# Shaping a minibinder against a Streptomyces zinc-finger protein

Our target was a Streptomyces protein containing an elongation factor G-binding protein C-terminal treble-clef zinc-finger domain: MHEPRADSRPHRSPRAESIAAQLAALTGSTPRLSVGAGRTRIETDLPPVLSDAGRHMLYATLASADDYGHEPDGGYIWVELHTRLPDPGALTSEQLQGLACAWCGARLYTCRSIGTIQLRPGLNGQLAETAELMVCSPVCATRHP

We began with this 69-residue minibinder: SRYLTREEAHELVEEVVEEYADEEIAERALEFAKAFFDNIYEFFGEDEVKIDEDDVREAVRQTIEYLRQ

The two are predicted to dock like this:
Amino acid sequence: MHEPRADSRPHRSPRAESIAAQLAALTGSTPRLSVGAGRTRIETDLPPVLSDAGRHMLYATLASADDYGHEPDGGYIWVELHTRLPDPGALTSEQLQGLACAWCGARLYTCRSIGTIQLRPGLNGQLAETAELMVCSPVCATRHP
Amino acid sequence: SRYLTREEAHELVEEVVEEYADEEIAERALEFAKAFFDNIYEFFGEDEVKIDEDDVREAVRQTIEYLRQ
């Protein structure tokens, strides 16, 4: 039985592309995207002056992300997008082992990570038990972007 | 300047995209720009949004420029 082959190529979701376009429109700068397993970070430089409308729109864009911040010393802002992960109680053993797609349940051949879930919390000095979830690459029909 | 409703912003987005976007990017430009303004109106509430025609035109133009890269 062959282990699935991880696809390490960057994957940019439509949500990430939309937010990057919004930030470009607001700042006039090209955002920088860093794609990891289950996380996408988008950084963009702020112009020296934003109009009141520009700040208004920027706050709405930042709030649409999963996390955001401002790095004043570097003169940039950042957002992070997190892939929504399935509930562990809804997954089969094969999905928890990274052998089957966490979304559609199909046996994996080429796959990519969508992140790590917690199976049991850390308690009384014990480390949390976790599982890295894998999905189809390219994306399966069950997953909407 | 007069502030636009969500519907007026959407109509203007359509006009600007039709006028300036290449056929290859028009569908994406429309999708991204409409989602951008939907997010703004949903975040602040319809009555609190202070966006005029010039704001919409500039945001759509910048979106199109981004997509041309």
């Amino acid at each position: 039985m062959h282990e699935p082959r991880a696809d390490s190529r960057p994957h940019r979701s439509p949500r990430a592309e939309s937010i990057a376009a919004q930030l470009a429109a607001l700042t006039g700068s090209t955002p920088r995207l860093s794609v990891g397993a289950g996380r996408t970070r988008i950084e963009t430089d702020l112009p020296p002056v934003l109009s009141d409308a520009g700040r208004h729109m920027l706050y709405a864009t930042l709030a649409s992300a999963d996390d955001y911040g401002h790095e004043p010393d570097g003169g940039y802002i950042w957002v992070e997008l997190h892939t929504r992960l399935p509930d562990p109680g809804a997954l089969t053993s094969e999905q928890l082992q990274g052998l089957a797609c966490a979304w559609c349940g199909a046996r994996l051949y080429t796959c990519r990570s969508i992140g790590t879930i917690q199976l049991r919390p850390g308690l009384n000095g014990q480390l949390a038990e976790t599982a890295e979830l894998m999905v189809c690459s390219p994306v399966c029909a069950t997953r909407h972007p | 300047s007069r502030y636009l409703t969500r519907e007026e912003a959407h109509e203007l987005v359509e006009e600007v995209v039709e006028e300036y976007a290449d056929e290859e990017i028009a569908e994406r430009a429309l999708e991204f720009a409409k989602a951008f303004f939907d997010n703004i109106y949903e975040f602040f509430g319809e009555d609190e949004v202070k966006i005029d025609e010039d704001d919409v035109r500039e945001a759509v133009r910048q979106t199109i420029e981004y997509l041309r890269q």

The site was mostly helical, taking in the target's stretches from Pro14 to Leu26 and from Ala53 to Ser64, along with Arg12, Pro31 and Leu33. Every structure and every shift in binding was computed, and none was checked by measurement.

Each step changed the best binder so far, which we will call the template. The starting template could not be placed on the target with confidence.

## 1. Positions 40, 47 and 52

We began with threonine in place of Ile40 in the binder's second helix, and, in a loop, glutamate in place of Asp47 and threonine in place of Asp52. The old residues had no reliable contacts. Predicted outcome: essentially no change in affinity, so the template stayed. Thr40 lay against the target's Met57, while neither loop residue found a lasting partner.

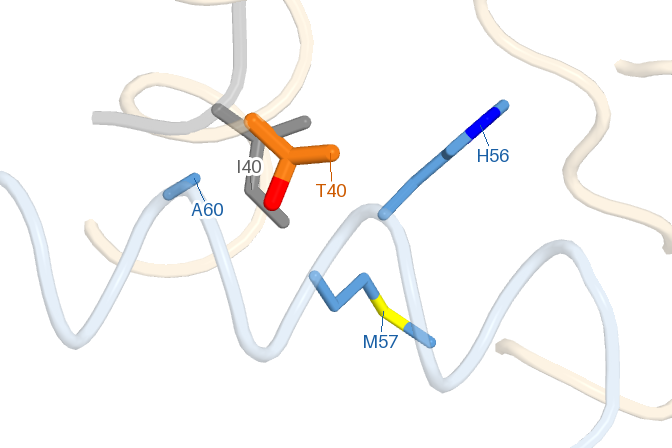
Threonine in place of Ile40 near the target's His56, Met57 and Ala60, with the old side chain gray, the new one orange and target residues blue. Each close-up shows one of several predicted models, with close polar atoms joined by dashes; some don't hold up in repeat predictions, and the text doesn't count them.

## 2. Positions 28, 50 and 69

Next came histidine in place of Arg28 in the second helix, and threonine in place of both Lys50 and Gln69 in loops, all without known partners. With these changes, the binder was predicted to bind more loosely. Its placement stayed uncertain, so contacts offered no explanation.

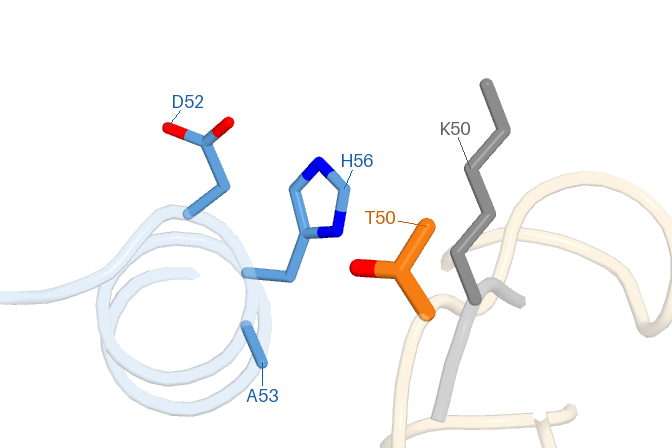
Threonine in place of Lys50, with the target's Asp52, Ala53 and His56.

## 3. Positions 37, 39 and 43

Along the still unplaced second helix, we tried isoleucine in place of Phe37, alanine in place of Asn39 and methionine in place of Phe43. The computed binding outlook was negative, and no reliable pose emerged. Losing two aromatic rings may have cost packing, but no single change could be blamed.

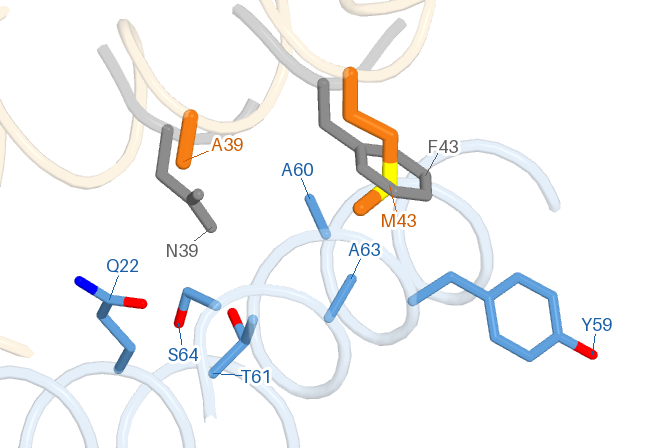
Methionine in place of Phe43 and alanine in place of Asn39, near the target's Gln22, Tyr59, Ala60 and Ala63.

## 4. Position 32

On the same helix, we put leucine in place of Phe32, which had no established contact. The predicted outcome was about the same affinity. The smaller hydrophobic side chain left the docking unresolved, and we kept the template.

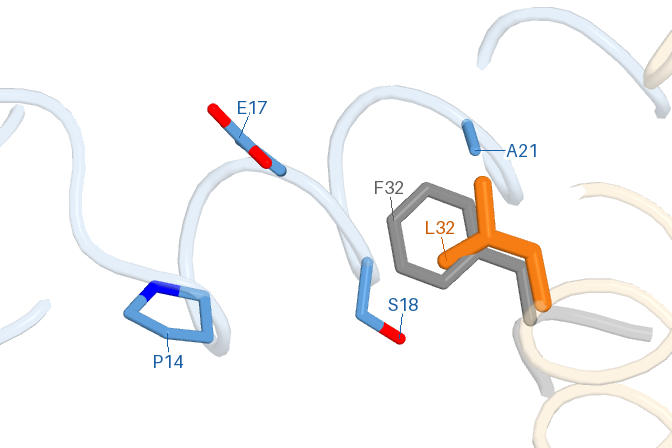
Leucine in place of Phe32, with the target's Pro14, Glu17, Ser18 and Ala21.

## 5. Position 48

Arginine in place of Glu48 reversed the charge of a loop residue with no known partner. So changed, the binder was expected to bind much as before. It still lacked a trustworthy pose, and the change was dropped.

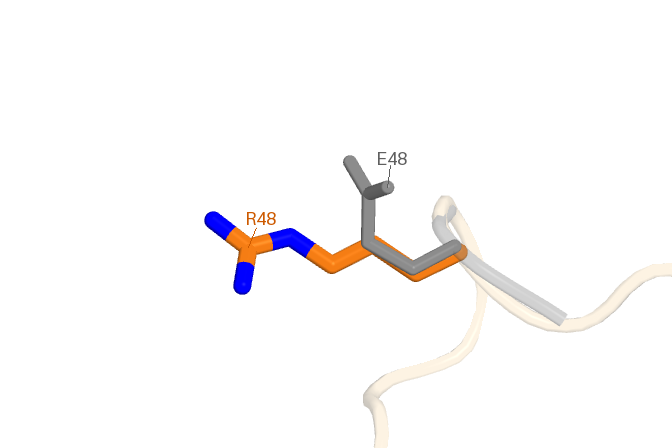
Arginine in place of Glu48, with no target residue close enough to be drawn.

## 6. Position 36

Back on the second helix, we tried glutamine in place of Phe36, whose contacts were unknown. The modelled outlook for binding was negative. A polar amide may have been a poor substitute for a hydrophobic ring, though the uncertain pose could not confirm this.

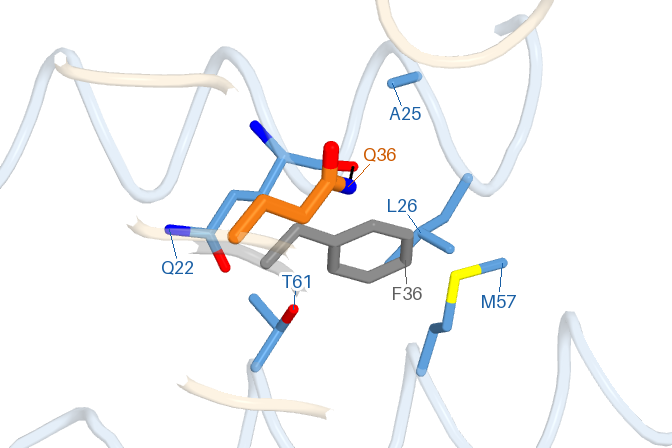
Glutamine in place of Phe36, near the target's Gln22, Leu26 and Met57.

## 7. Position 66

In the third helix, valine went in place of Tyr66, also without defined contacts. Predicted outcome: a loss of affinity. The binder remained unplaced, but valine offers less surface and suits a helix less well, and either could have mattered.

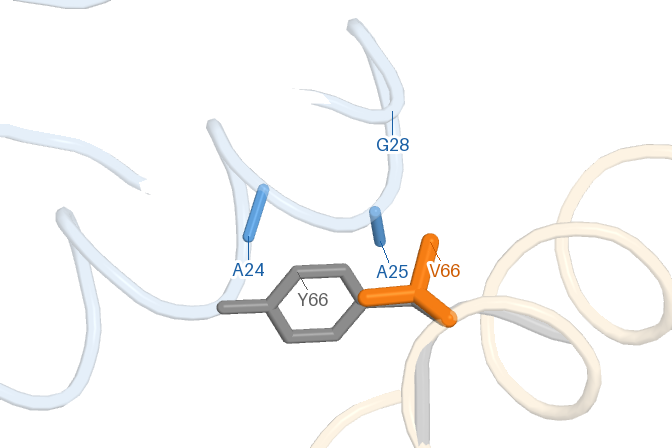
Valine in place of Tyr66, with the old binder laid onto the new pose, near the target's Ala24, Ala25 and Gly28.

## 8. Positions 16 and 36

We then paired threonine in place of Val16, in the first helix, with leucine in place of Phe36. Neither old residue had a dependable contact. With this pair, the binder was predicted to bind more tightly, and it became the template.

Leu36 now rested on the target's Gln22 and Leu26, while Thr16 made no lasting contact with the target. Leucine may have fitted better than the bulky ring, although we could not separate the two changes.

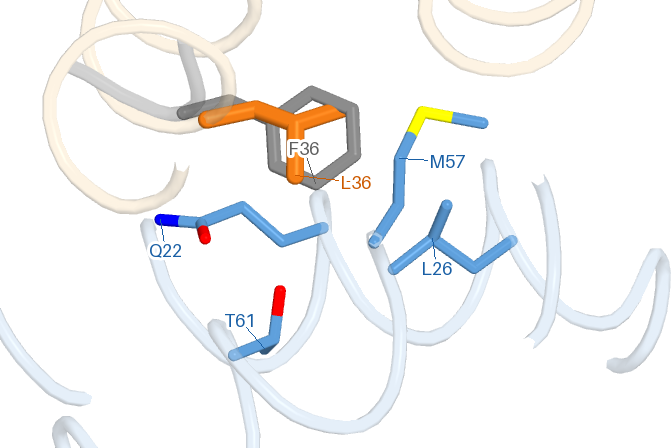
Leucine in place of Phe36, with the target's Gln22, Leu26, Met57 and Thr61.

## 9. Position 63

In the third helix, we put isoleucine in place of Thr63, which only grazed the target's Ala25. The computed binding outlook was strongly positive, and this became the template.

Ile63 settled against the target's Ala21. The binder's Ile40 also reached the target's His56, while its Gln69 lost a hydrogen bond to the target's Thr30. An alanine-rich helix face offers shallow, nonpolar surface, which isoleucine probably covered better than the smaller, polar threonine.

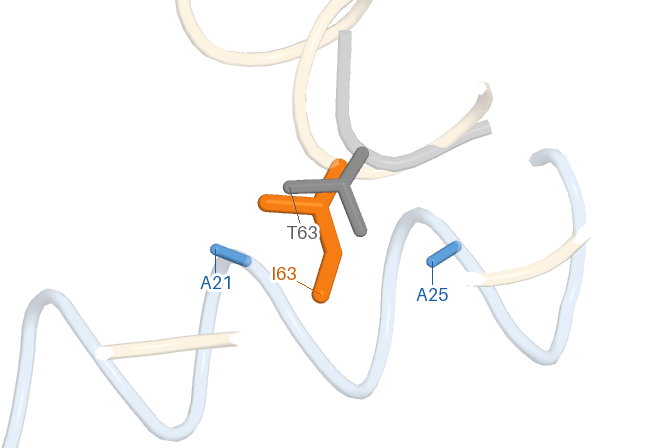
Isoleucine in place of Thr63, beside the target's Ala21 and Ala25.

## 10. Positions 36 and 44

Here we tried phenylalanine in place of Leu36 and histidine in place of Phe44, both in the second helix. Leu36 had touched the target's Gln22, Leu26 and Met57, and Phe44 its His56. The predicted outcome was lower affinity, so the template stood.

Phe36 kept the same neighbors, and His44 added a hydrogen bond to the backbone of the target's His56. Other contacts shifted, with the binder's Phe37 leaving the target's Met57 and its Ile40 leaving His56. Perhaps the larger ring at 36 disturbed the helix's seating, but either change could have been responsible.

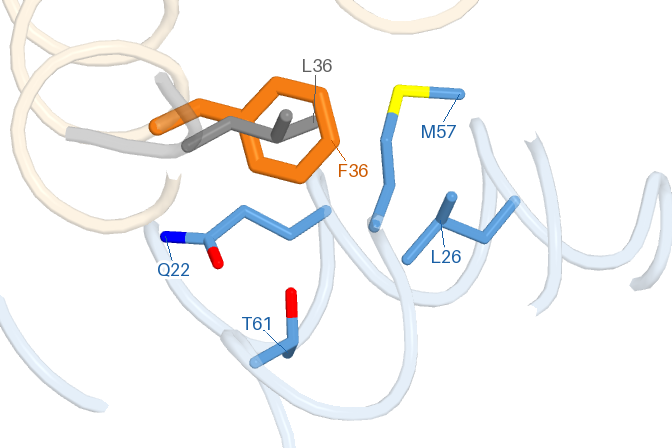
Phenylalanine in place of Leu36, with the target's Gln22, Leu26, Met57 and Thr61.

## 11. Position 36

Next we put aspartate in place of Leu36, the residue lying against the target's Gln22, Leu26 and Met57. Carrying aspartate, the binder was predicted to bind far more loosely, and we kept leucine. The reliable pose vanished, probably because burying a charge against leucine and methionine is costly. That agreed with the result for polar glutamine here.

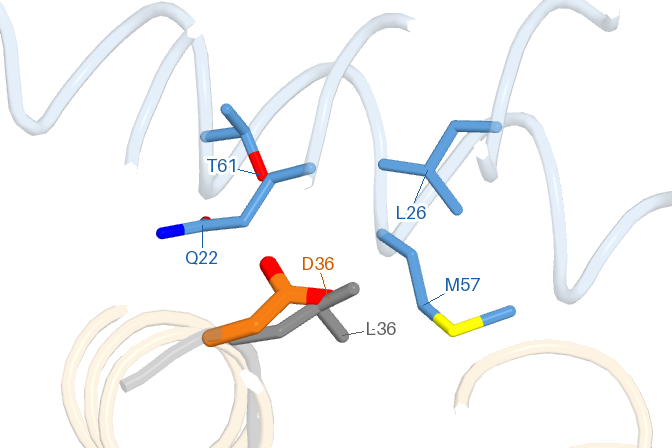
Aspartate in place of Leu36, laid onto the earlier design's pose, near the target's Gln22, Leu26 and Met57.

## 12. Position 40

We returned to threonine in place of Ile40, this time alone. The isoleucine touched the target's His56, Met57 and Ala60. The modelled binding outlook was neutral, leaving the template unchanged. Thr40 retained only Met57, while the binder's Phe44 picked up the target's Tyr59. The position apparently tolerated a smaller branched residue.

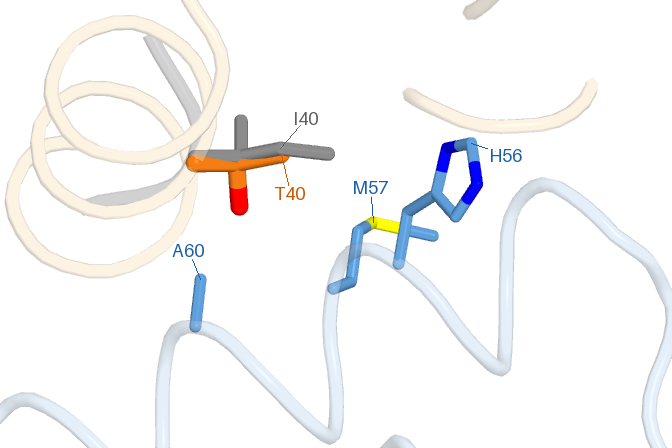
Threonine in place of Ile40, beside the target's His56, Met57 and Ala60.

## 13. Positions 39, 44 and 62

This step combined glutamine in place of Asn39, leucine in place of Phe44 and, in the third helix, valine in place of Gln62. Asn39 had hydrogen-bonded to the target's Gln22 and touched its Ala60, Phe44 lay on its His56, and Gln62 on its Ala25. Predicted outcome: a large loss of affinity, and we kept the template.

The binder could no longer be placed with confidence. Removing the ring against the target's His56 was one plausible cause, but three interface residues had changed together.

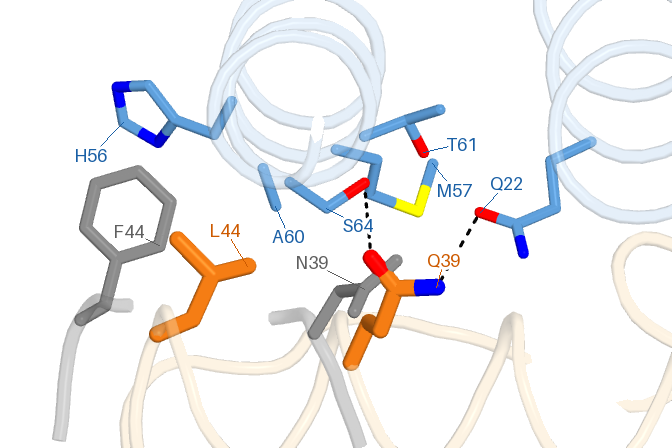
Glutamine in place of Asn39 and leucine in place of Phe44, near the target's Gln22, His56, Met57 and Ala60.

## 14. Positions 32, 44 and 62

We next put tyrosine in place of both Phe32 and Phe44, and glycine in place of Gln62. Phe32 had covered the target's Glu17, Ser18 and Ala21, while Phe44 met its His56 and Gln62 its Ala25. With all three changes, the binder was expected to bind more tightly, and it became the template.

Tyr32 hydrogen-bonded to the target's Glu17 and Tyr44 to the backbone of its His56, and both rings still packed there. Gly62 hardly reached the target's Ala25. The binder's Arg28 gained a salt bridge to Glu17, though its Leu36 lost the target's Leu26 and Met57, and its Asn39 lost the bond to Gln22. The hydroxyls plausibly helped, but none of the changes was isolated, and a similar bond from His44 had not rescued step 10.

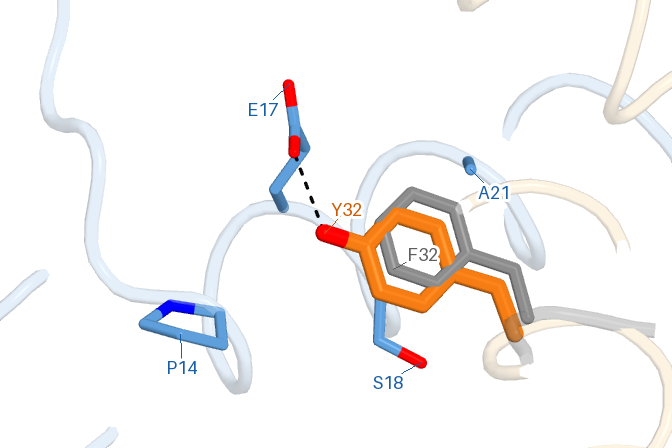
Tyrosine in place of Phe32, with the target's Pro14, Glu17, Ser18 and Ala21.

## 15. Positions 55 and 59

In the third helix, we tried asparagine in place of Asp55 and glutamate in place of Ala59. Asp55 had brushed the target's Ala53 and Met57, and Ala59 its Ala25. The computed outlook for binding was neutral, so the template stayed.

Asn55 remained peripheral. Glu59 lay against the target's Leu26 and Met57 and hydrogen-bonded to the Leu26 backbone, while the binder's Phe37 lost Met57. These gains and losses may have cancelled.

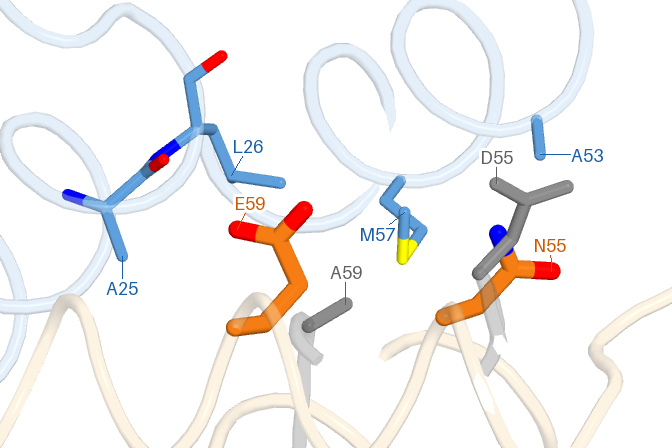
Glutamate in place of Ala59 and asparagine in place of Asp55, near the target's Ala25, Leu26, Ala53 and Met57.

## 16. Positions 55 and 66

We also tried valine in place of Asp55, which skimmed the target's Ala53 and Met57, with tryptophan in place of Tyr66, which covered its Ala20, Ala21, Ala24 and Pro31. The predicted outcome was weaker binding, and the template stood.

Val55 met the target's Met57, and Trp66 added its Glu17 to the old contacts. However, the binder's Ile40 lost the target's Ala60, and its Ile63 lost Gln22. The extra bulk may have shifted the helices, though the contacts did not settle the cause.

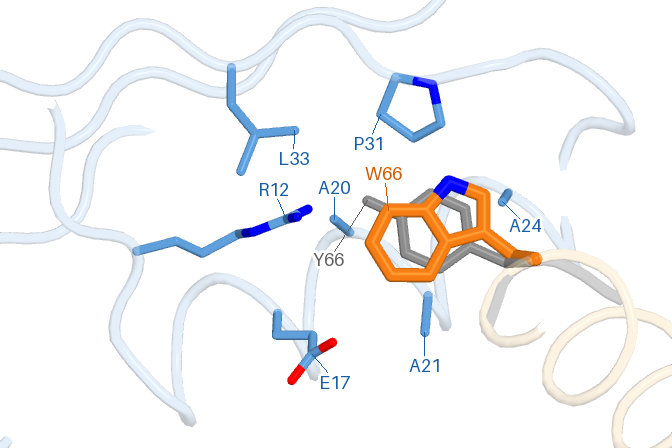
Tryptophan in place of Tyr66, near the target's Glu17, Ala20, Ala21, Ala24 and Pro31.

## What this target wants

The best design came from step 14, carrying Thr16, Tyr32, Leu36, Tyr44, Gly62 and Ile63. It had a confidently modelled interface and was predicted to bind far better than the start.

Its sequence was: SRYLTREEAHELVEETVEEYADEEIAERALEYAKALFDNIYEFYGEDEVKIDEDDVREAVRGIIEYLRQ

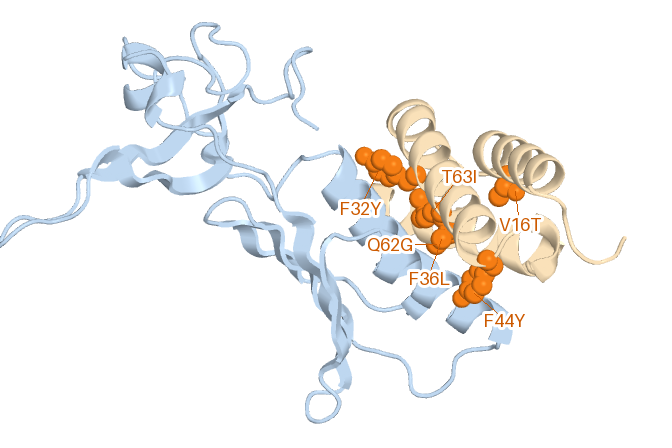
The final complex, with the target pale blue, the binder pale orange and side chains that differ from the start as orange spheres.

The predictions favored a largely hydrophobic face built from the binder's second and third helices. The clearest single gain was isoleucine at 63, which ended up against the target's Ala21 and Gln22. Position 36, also by Gln22, did best with leucine. Tyr66 covered the target's alanine patch and Pro31. The binder's Phe37, Ile40 and Ile51 gathered on the target's Met57, and its Phe43 lay over Ala60 and Ala63.

Polar groups suited the ends of that face. The binder's Tyr32 and Arg28 engaged the target's Glu17, with Leu67 packing alongside, although Arg28 also sat near the like-charged target Arg12. At the other end, the binder's Tyr44 bonded to the backbone of the target's His56.

The predictions argued against polar or charged residues at 36, against shrinking Tyr66 to valine and, less certainly, against tryptophan at 66 or losing the ring at 44. They also showed that added contacts alone did not make a design better.